User: The target is a helix-hairpin-helix DNA-binding motif class 1 domain-containing protein from Polyangiaceae, possibly just one domain of it.

Target sequence: MLDGGIADAEVPATAVLPDGRVVLNLASAEDLRRLPGIGPTKAAGILALRMKLKRFRKIEDLRRVKGIGRRSLERLRPLCVVDPP

Starting nanobody, numbered sequentially: QVQLQESGGGLVQAGGSLRLSCAASGRTSGIYEMGWFRKAPGKEREFVAAIEWYGDSPYYADSVKGRFAFSRDNAKNTVYLQMNSLKPEDTAVYYCVAMALIRSPGKRHQFEKYWGQGTQVTVSS

In silico complex, binder last:
Amino acid sequence: MLDGGIADAEVPATAVLPDGRVVLNLASAEDLRRLPGIGPTKAAGILALRMKLKRFRKIEDLRRVKGIGRRSLERLRPLCVVDPP
Amino acid sequence: QVQLQESGGGLVQAGGSLRLSCAASGRTSGIYEMGWFRKAPGKEREFVAAIEWYGDSPYYADSVKGRFAFSRDNAKNTVYLQMNSLKPEDTAVYYCVAMALIRSPGKRHQFEKYWGQGTQVTVSS
């Protein structure tokens, strides 16, 4: 846990929903590695893109990550949500 | 809103080290992630490193992994980027960035991104 006042944000504590889906705009690298085909390199790429874009707006944004093409995206689609509920 | 103030840039010889600082002030309660980007002349802004508030593990661009280390000082509301083994290709303006999540009653979550003014790092051969 980061120590200091900044870490007390209004953001939910977990990025994995009760049904197991991962919230892309809140996920840590560890949360993302729960996803099929997403190892450390792809997880870092996802997070770097999220920072660049400010946030993902739609799951199709993931195609901009190196190594995530259409087939990978279709496997990921049922396992993710973009924003917290 | 949130103000980010970078410092610690400068001129250094290849192989040298610099430590960048970024102090956050203002309405910091919504910040959930902080990081660094850099912009070299003629290139697009490039991600360097970041850390999310739930994790203890910073993450890095491949080009800097193993050479740069991200850290944070709670007492000063400040994050740092320790840059070691610097190369001429690391020459850039380095920008601190903070990501914030703002909740308003009856509205969707609003994501905001704040940038510092940038600090120049120049690595001579």

Reply: All structures and binding effects discussed here are computed, and none is measured.

User: What happens with p.Met99Leu and p.Phe111Glu, both in the binder's CDR3?

Reply: Predicted binding is weaker. Originally, Met99 rests against the target's Met51 and Lys54, while Phe111 lies against Asn25 and Arg55 and hydrogen-bonds through its backbone to Lys54. The mutant cannot be placed reliably. Branching at 99 or trading a ring for a charge at 111 could be responsible.

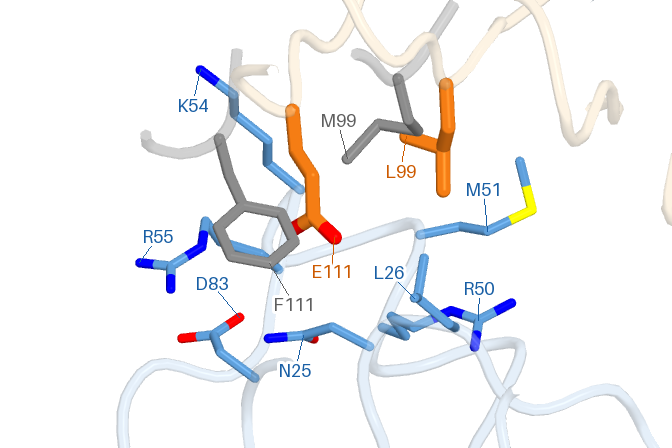
Replacements p.Met99Leu and p.Phe111Glu near target Asn25, Met51, Lys54 and Arg55, with old side chains gray, new ones orange and target residues blue. Only one of the repeated predictions is pictured each time, with dashes for its possible hydrogen bonds; the discussion ignores those that don't recur across predictions.

User: And p.Ser29His in CDR1?

Reply: It is predicted to be tolerated, without gain. Serine only grazes the target's Ile6 and Glu10, whereas the larger histidine meets Asp3, a contact that seems to add little.

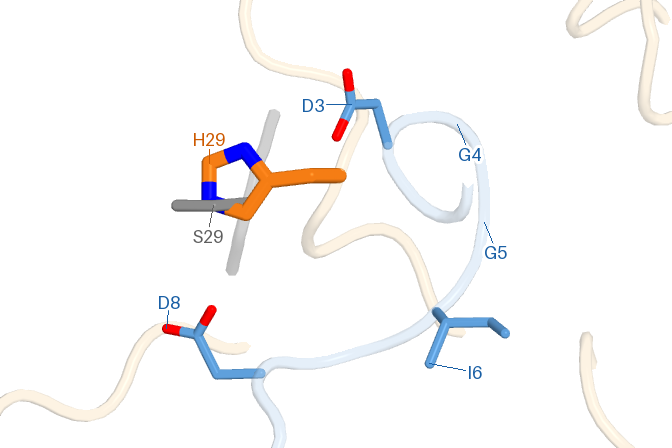
Replacement p.Ser29His near target Asp3 and Ile6.

User: How about p.Ala50Val with p.Tyr54Gly in CDR2?

Reply: Predicted binding is about the same, although the pose shifts. Valine keeps alanine's contact with target Met51 and adds Leu47. Glycine gives up tyrosine's packing on target Pro12 and Ala13 and its hydrogen bond to the Pro12 backbone. Either these contacts matter little or gain and loss cancel.

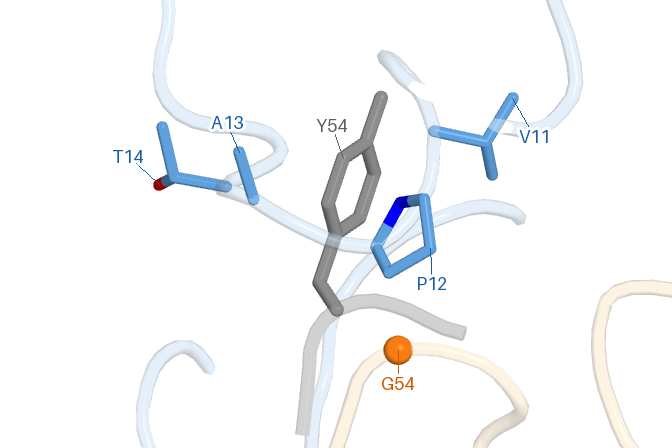
Replacement p.Tyr54Gly near target Pro12 and Ala13.

User: What does p.Met99Gln do?

Reply: It is predicted to weaken binding. Methionine's contacts with target Met51 and Lys54 give way to an uncertain pose. Glutamine is similar in length, but its polar amide probably suits this greasy spot poorly.

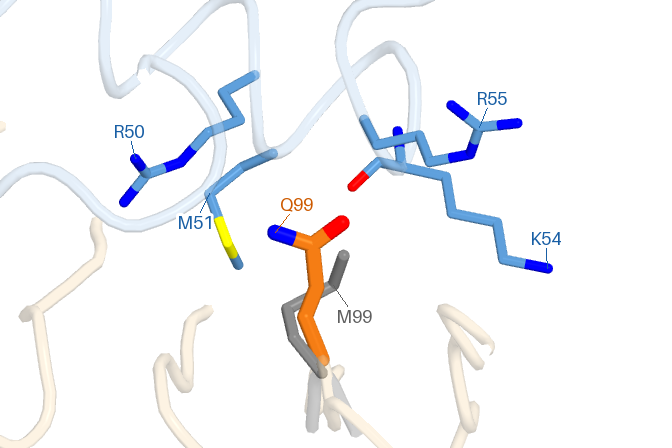
Replacement p.Met99Gln near target Met51 and Lys54.

User: What about p.Ile31Thr in CDR1 with p.Lys113Glu in CDR3?

Reply: The pair is inferior by the score. Ile31 merely brushes target Ile6, but Lys113 hydrogen-bonds to the backbone of target Met51 and Lys52 and leans on Lys54. No dependable pose emerges for the mutant. I suspect the glutamate, which cannot donate hydrogen bonds to backbone carbonyls, though it is not tested alone.

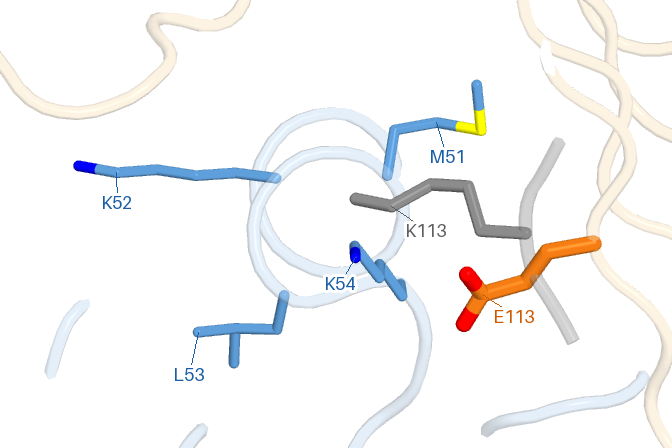
Replacement p.Lys113Glu near target Met51, Lys52 and Lys54.

User: How does p.Leu101Phe in CDR3 fare?

Reply: Predicted binding hardly changes. Leucine just skims target Pro12, while phenylalanine reaches Leu26 and Pro84 in a shifted pose. The binder's His109 also gains a hydrogen bond to the target's Pro85 backbone, yet these additions bring no advantage.

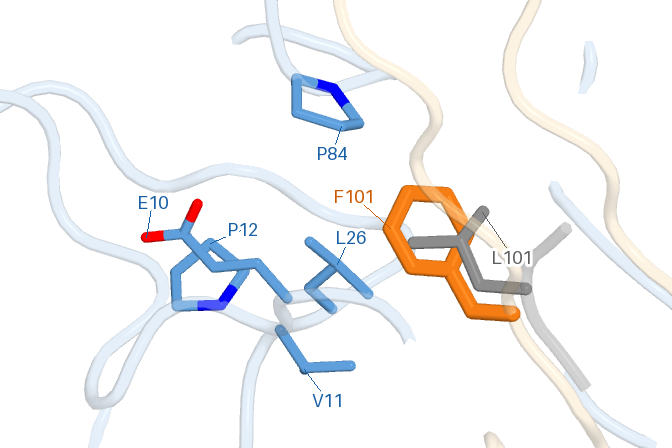
Replacement p.Leu101Phe near target Pro12, Leu26 and Pro84.

User: And the smaller p.Leu101Val?

Reply: This too is predicted to be tolerated. Valine loses the faint touch on target Pro12 and finds no lasting substitute. With larger and smaller side chains faring alike, position 101 appears to contribute little.

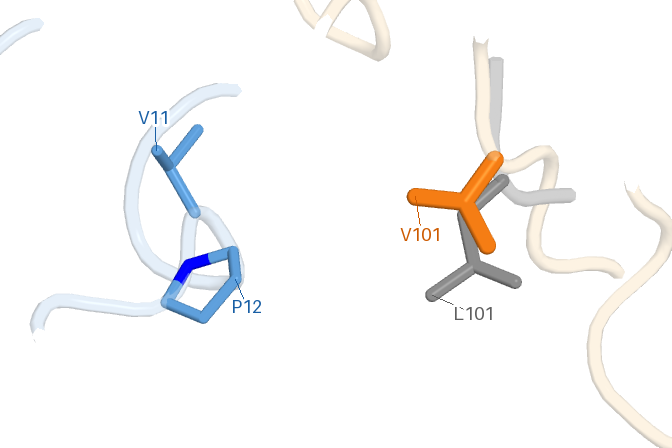
Replacement p.Leu101Val near target Val11 and Pro12.

User: What comes of p.Ile51Val in CDR2?

Reply: The mutant is level with the working design by the score. The pose moves, but neither side chain steadily engages the target, so removing a methyl group plausibly costs little.

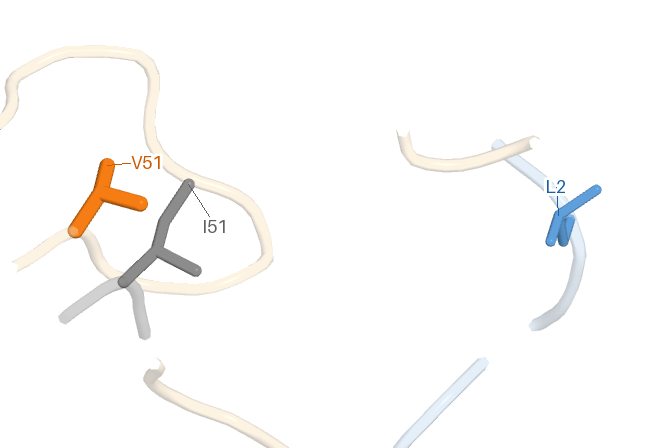
Replacement p.Ile51Val with target Leu2.

User: Suppose p.Trp53Tyr in CDR2 is combined with p.Lys113Tyr?

Reply: Together they are predicted to be damaging. Beforehand, Trp53 sits against target Val11 and Lys113 bonds to the Met51 and Lys52 backbone. Afterwards, the binder's placement is unclear. A rigid ring may be unable to mimic lysine's flexible, charged tip, but the smaller aromatic at 53 could also contribute.

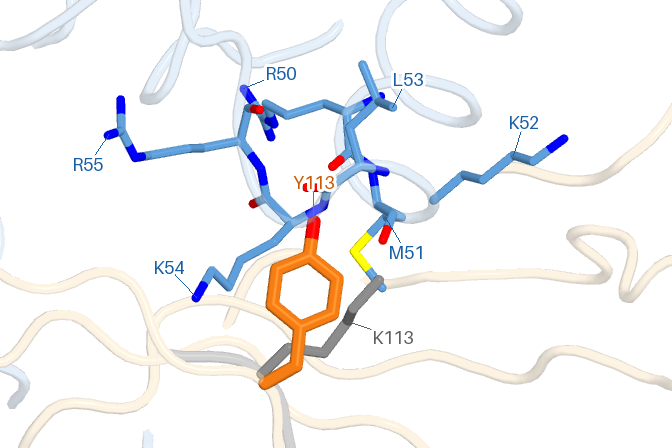
Replacement p.Lys113Tyr, overlaid on the earlier design's pose, near target Met51, Lys52 and Lys54.

User: What about p.Gly30Asp in CDR1 with p.Lys113Arg?

Reply: Predicted binding is stronger, and this mutant becomes the working design. The pose shifts, and Asp30 loses glycine's marginal contact with target Ala9. Arg113 preserves the hydrogen bonds to the Met51 and Lys52 backbone and the packing on Lys54. Its guanidinium group may serve those carbonyls better, but neither replacement can be credited separately.

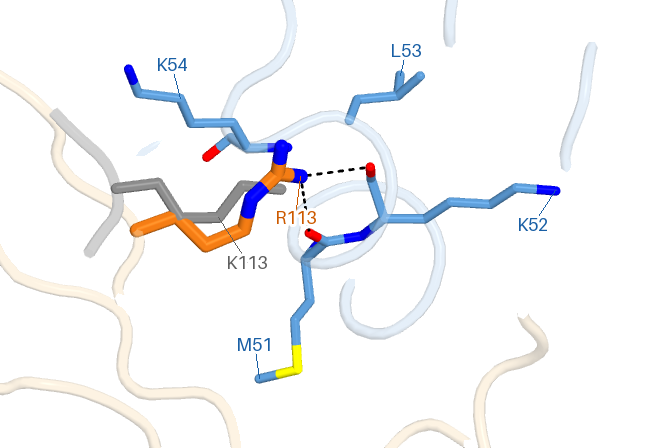
Replacement p.Lys113Arg near target Met51, Lys52 and Lys54.

User: From there, what do p.Phe111Arg and p.Arg113Asp do?

Reply: They are predicted to weaken binding greatly. In the working design, Phe111 nestles against target Asn25, Leu26 and Arg55, and Arg113 holds the Met51 and Lys52 backbone. The mutant has no trustworthy pose. Arginine at 111 may be repelled by target Arg55, while aspartate at 113 is short and lacks a side-chain donor.

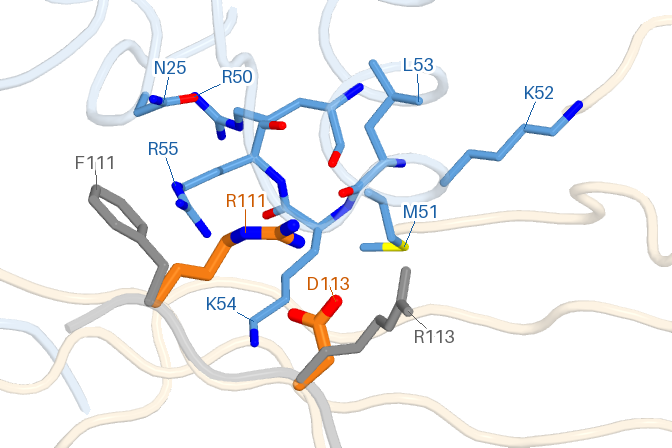
Replacements p.Phe111Arg and p.Arg113Asp, overlaid on the earlier design's pose, near target Asn25, Met51, Lys52 and Arg55.

User: And p.Arg103Thr in CDR3?

Reply: It is predicted to be advantageous and joins the working design. Arginine lies against target Asp8, whereas threonine makes no persistent contact, and the pose shifts. Losing a contact does not itself explain the gain, though the shorter side chain may let the binder settle differently.

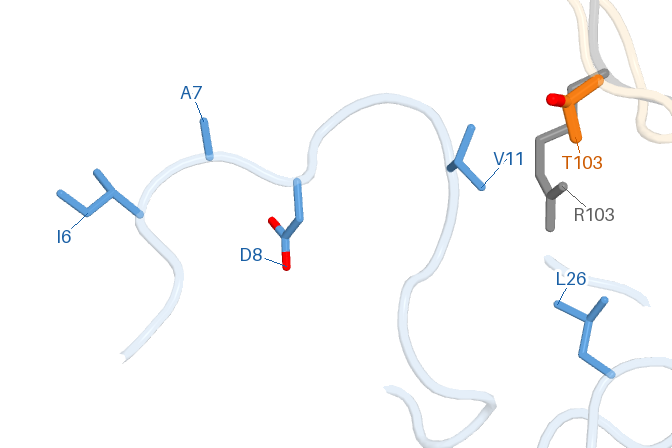
Replacement p.Arg103Thr near target Asp8.

User: What does p.Met99Leu do by itself?

Reply: Predicted binding is much weaker. Leucine still touches target Met51 and Lys54, but the binder's Phe111 loses contact with target Leu26, and its Glu112 loses a salt bridge to Lys54. A branched side chain may displace the neighbouring loop, suggesting that hydrophobicity alone is insufficient here.

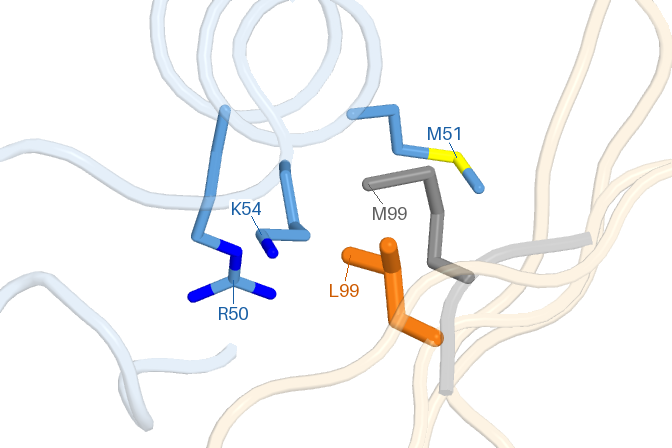
Replacement p.Met99Leu near target Arg50, Met51 and Lys54.

User: How about p.Pro105Tyr with p.Arg113Tyr, both in CDR3?

Reply: This mutant is far inferior by the score. Pro105 has no stable target contact, whereas Arg113 bonds to the target's Met51 and Lys52 backbone. With both tyrosines, the binding arrangement is unresolved. Losing the positive donor at 113 is again a plausible cause, though removing proline could also loosen the loop.

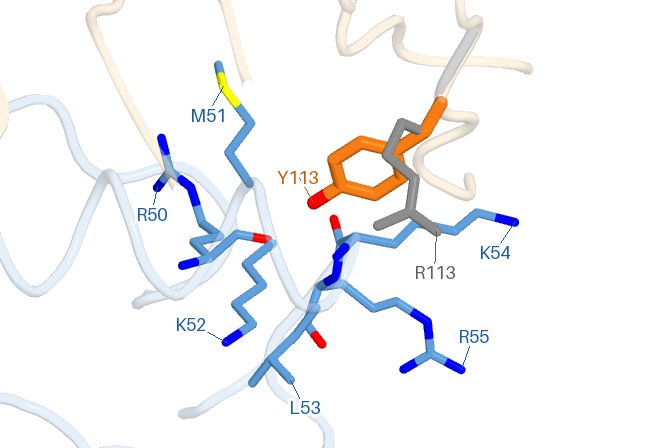
Replacement p.Arg113Tyr, overlaid on the earlier design's pose, near target Met51, Lys52 and Lys54.

User: What follows from p.Gln110Glu in CDR3?

Reply: Predicted binding stays much as it is. Neither residue consistently touches the target. The binder's Glu112 loses its salt bridge to target Lys54, which suggests that this bridge is dispensable.

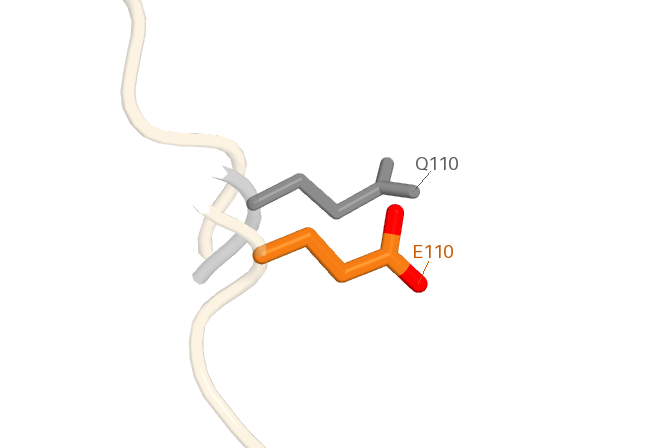
Replacement p.Gln110Glu, with no target residue near enough to draw.

User: And p.His109Val in the same loop?

Reply: The replacement is predicted to be neutral. Valine drops histidine's contacts with target Leu26 and Pro84, but the binder's Leu101 now meets Leu26, perhaps compensating.

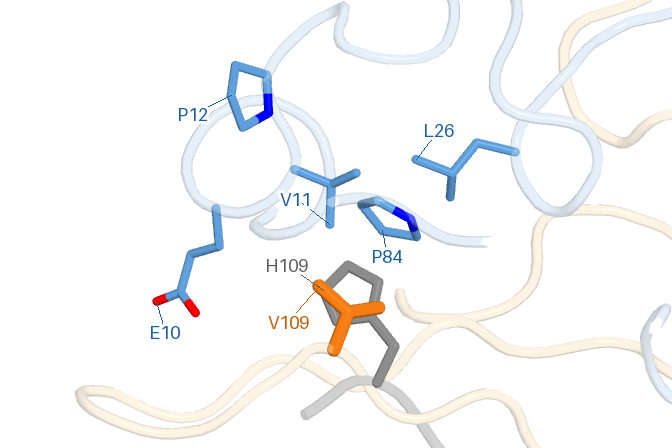
Replacement p.His109Val near target Leu26 and Pro84.

User: What does p.Gly55Ser in CDR2 do?

Reply: It is predicted to strengthen binding, so the working design takes it on. Neither residue keeps hold of the target, and contacts therefore offer no explanation. Serine might restrain the loop more than glycine does.

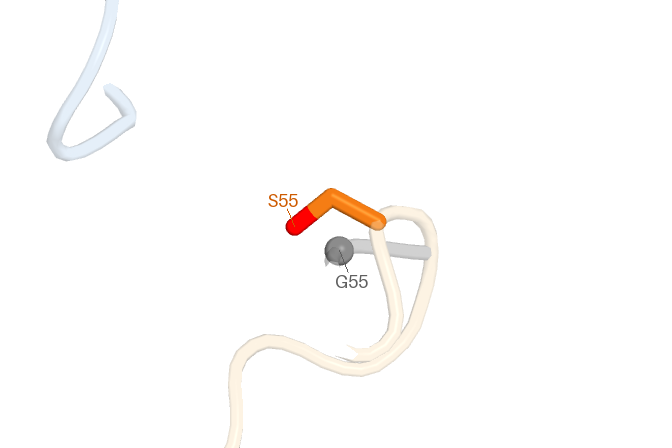
Replacement p.Gly55Ser, with no target residue near enough to draw.

User: What about p.Met34Leu in CDR1 together with p.Met99Leu?

Reply: Predicted binding is weaker. Position 34 only grazes target Met51 with either side chain. Leu99 retains the contacts with Met51 and Lys54, but the binder's Phe111 loses its backbone hydrogen bond to Lys54. Since p.Met99Leu alone is predicted to be damaging, it is the likelier cause.

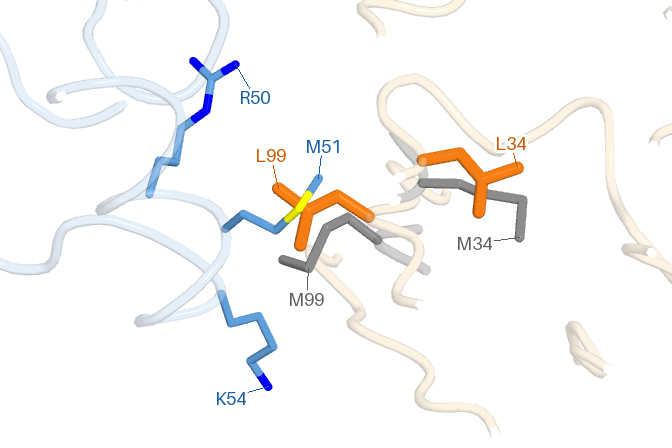
Replacements p.Met34Leu and p.Met99Leu near target Met51 and Lys54.

User: Which design is best overall?

Reply: It is the one carrying p.Gly30Asp, p.Gly55Ser, p.Arg103Thr and p.Lys113Arg. Its predicted binding is much stronger than the starting nanobody's, with moderate confidence in the modelled interface.

Final sequence: QVQLQESGGGLVQAGGSLRLSCAASGRTSDIYEMGWFRKAPGKEREFVAAIEWYSDSPYYADSVKGRFAFSRDNAKNTVYLQMNSLKPEDTAVYYCVAMALITSPGKRHQFERYWGQGTQVTVSS

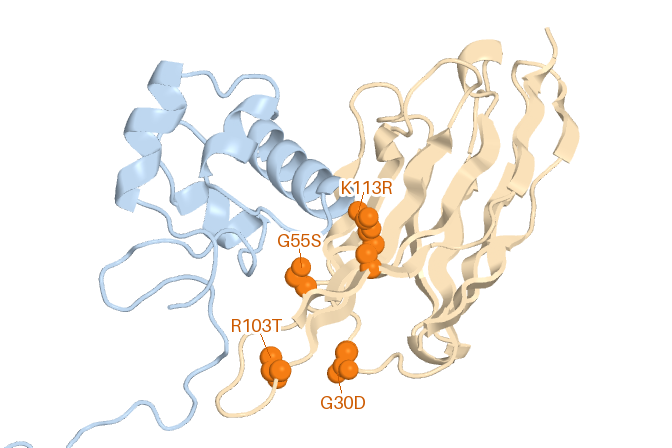
The final complex, with the target pale blue, the binder pale orange and side chains that differ from the start as orange spheres.

User: So what does this target want from a binder?

Reply: The predictions favor a hydrophobic surface around the target's helical Met51, supplied by the binder's Phe37, Ala50, Val97 and Met99. Binder Phe47 and Tyr59 cover the same helix around Ala48, while Glu33 and Glu44 form salt bridges with target Arg50 and Lys52. Binder Glu52 hydrogen-bonds to the target's Ala29 backbone. Of these binder positions, only 50 and 99 are varied, so the others' roles are inferred from the structure.

In CDR3, the predictions favor flexible, unbranched methionine at 99, phenylalanine at 111 against target Asn25, Leu26 and Arg55, and a long positive donor at 113, arginine in the best design, for the Met51 and Lys52 backbone. Away from the interface, they favor Ser55 and Thr103, while positions 29, 51, 101, 109 and 110 accept the replacements tried.

They argue against leucine or glutamine at 99. Charges at 111 and acidic residues or tyrosine at 113 also look best avoided, although that evidence comes only from double mutants.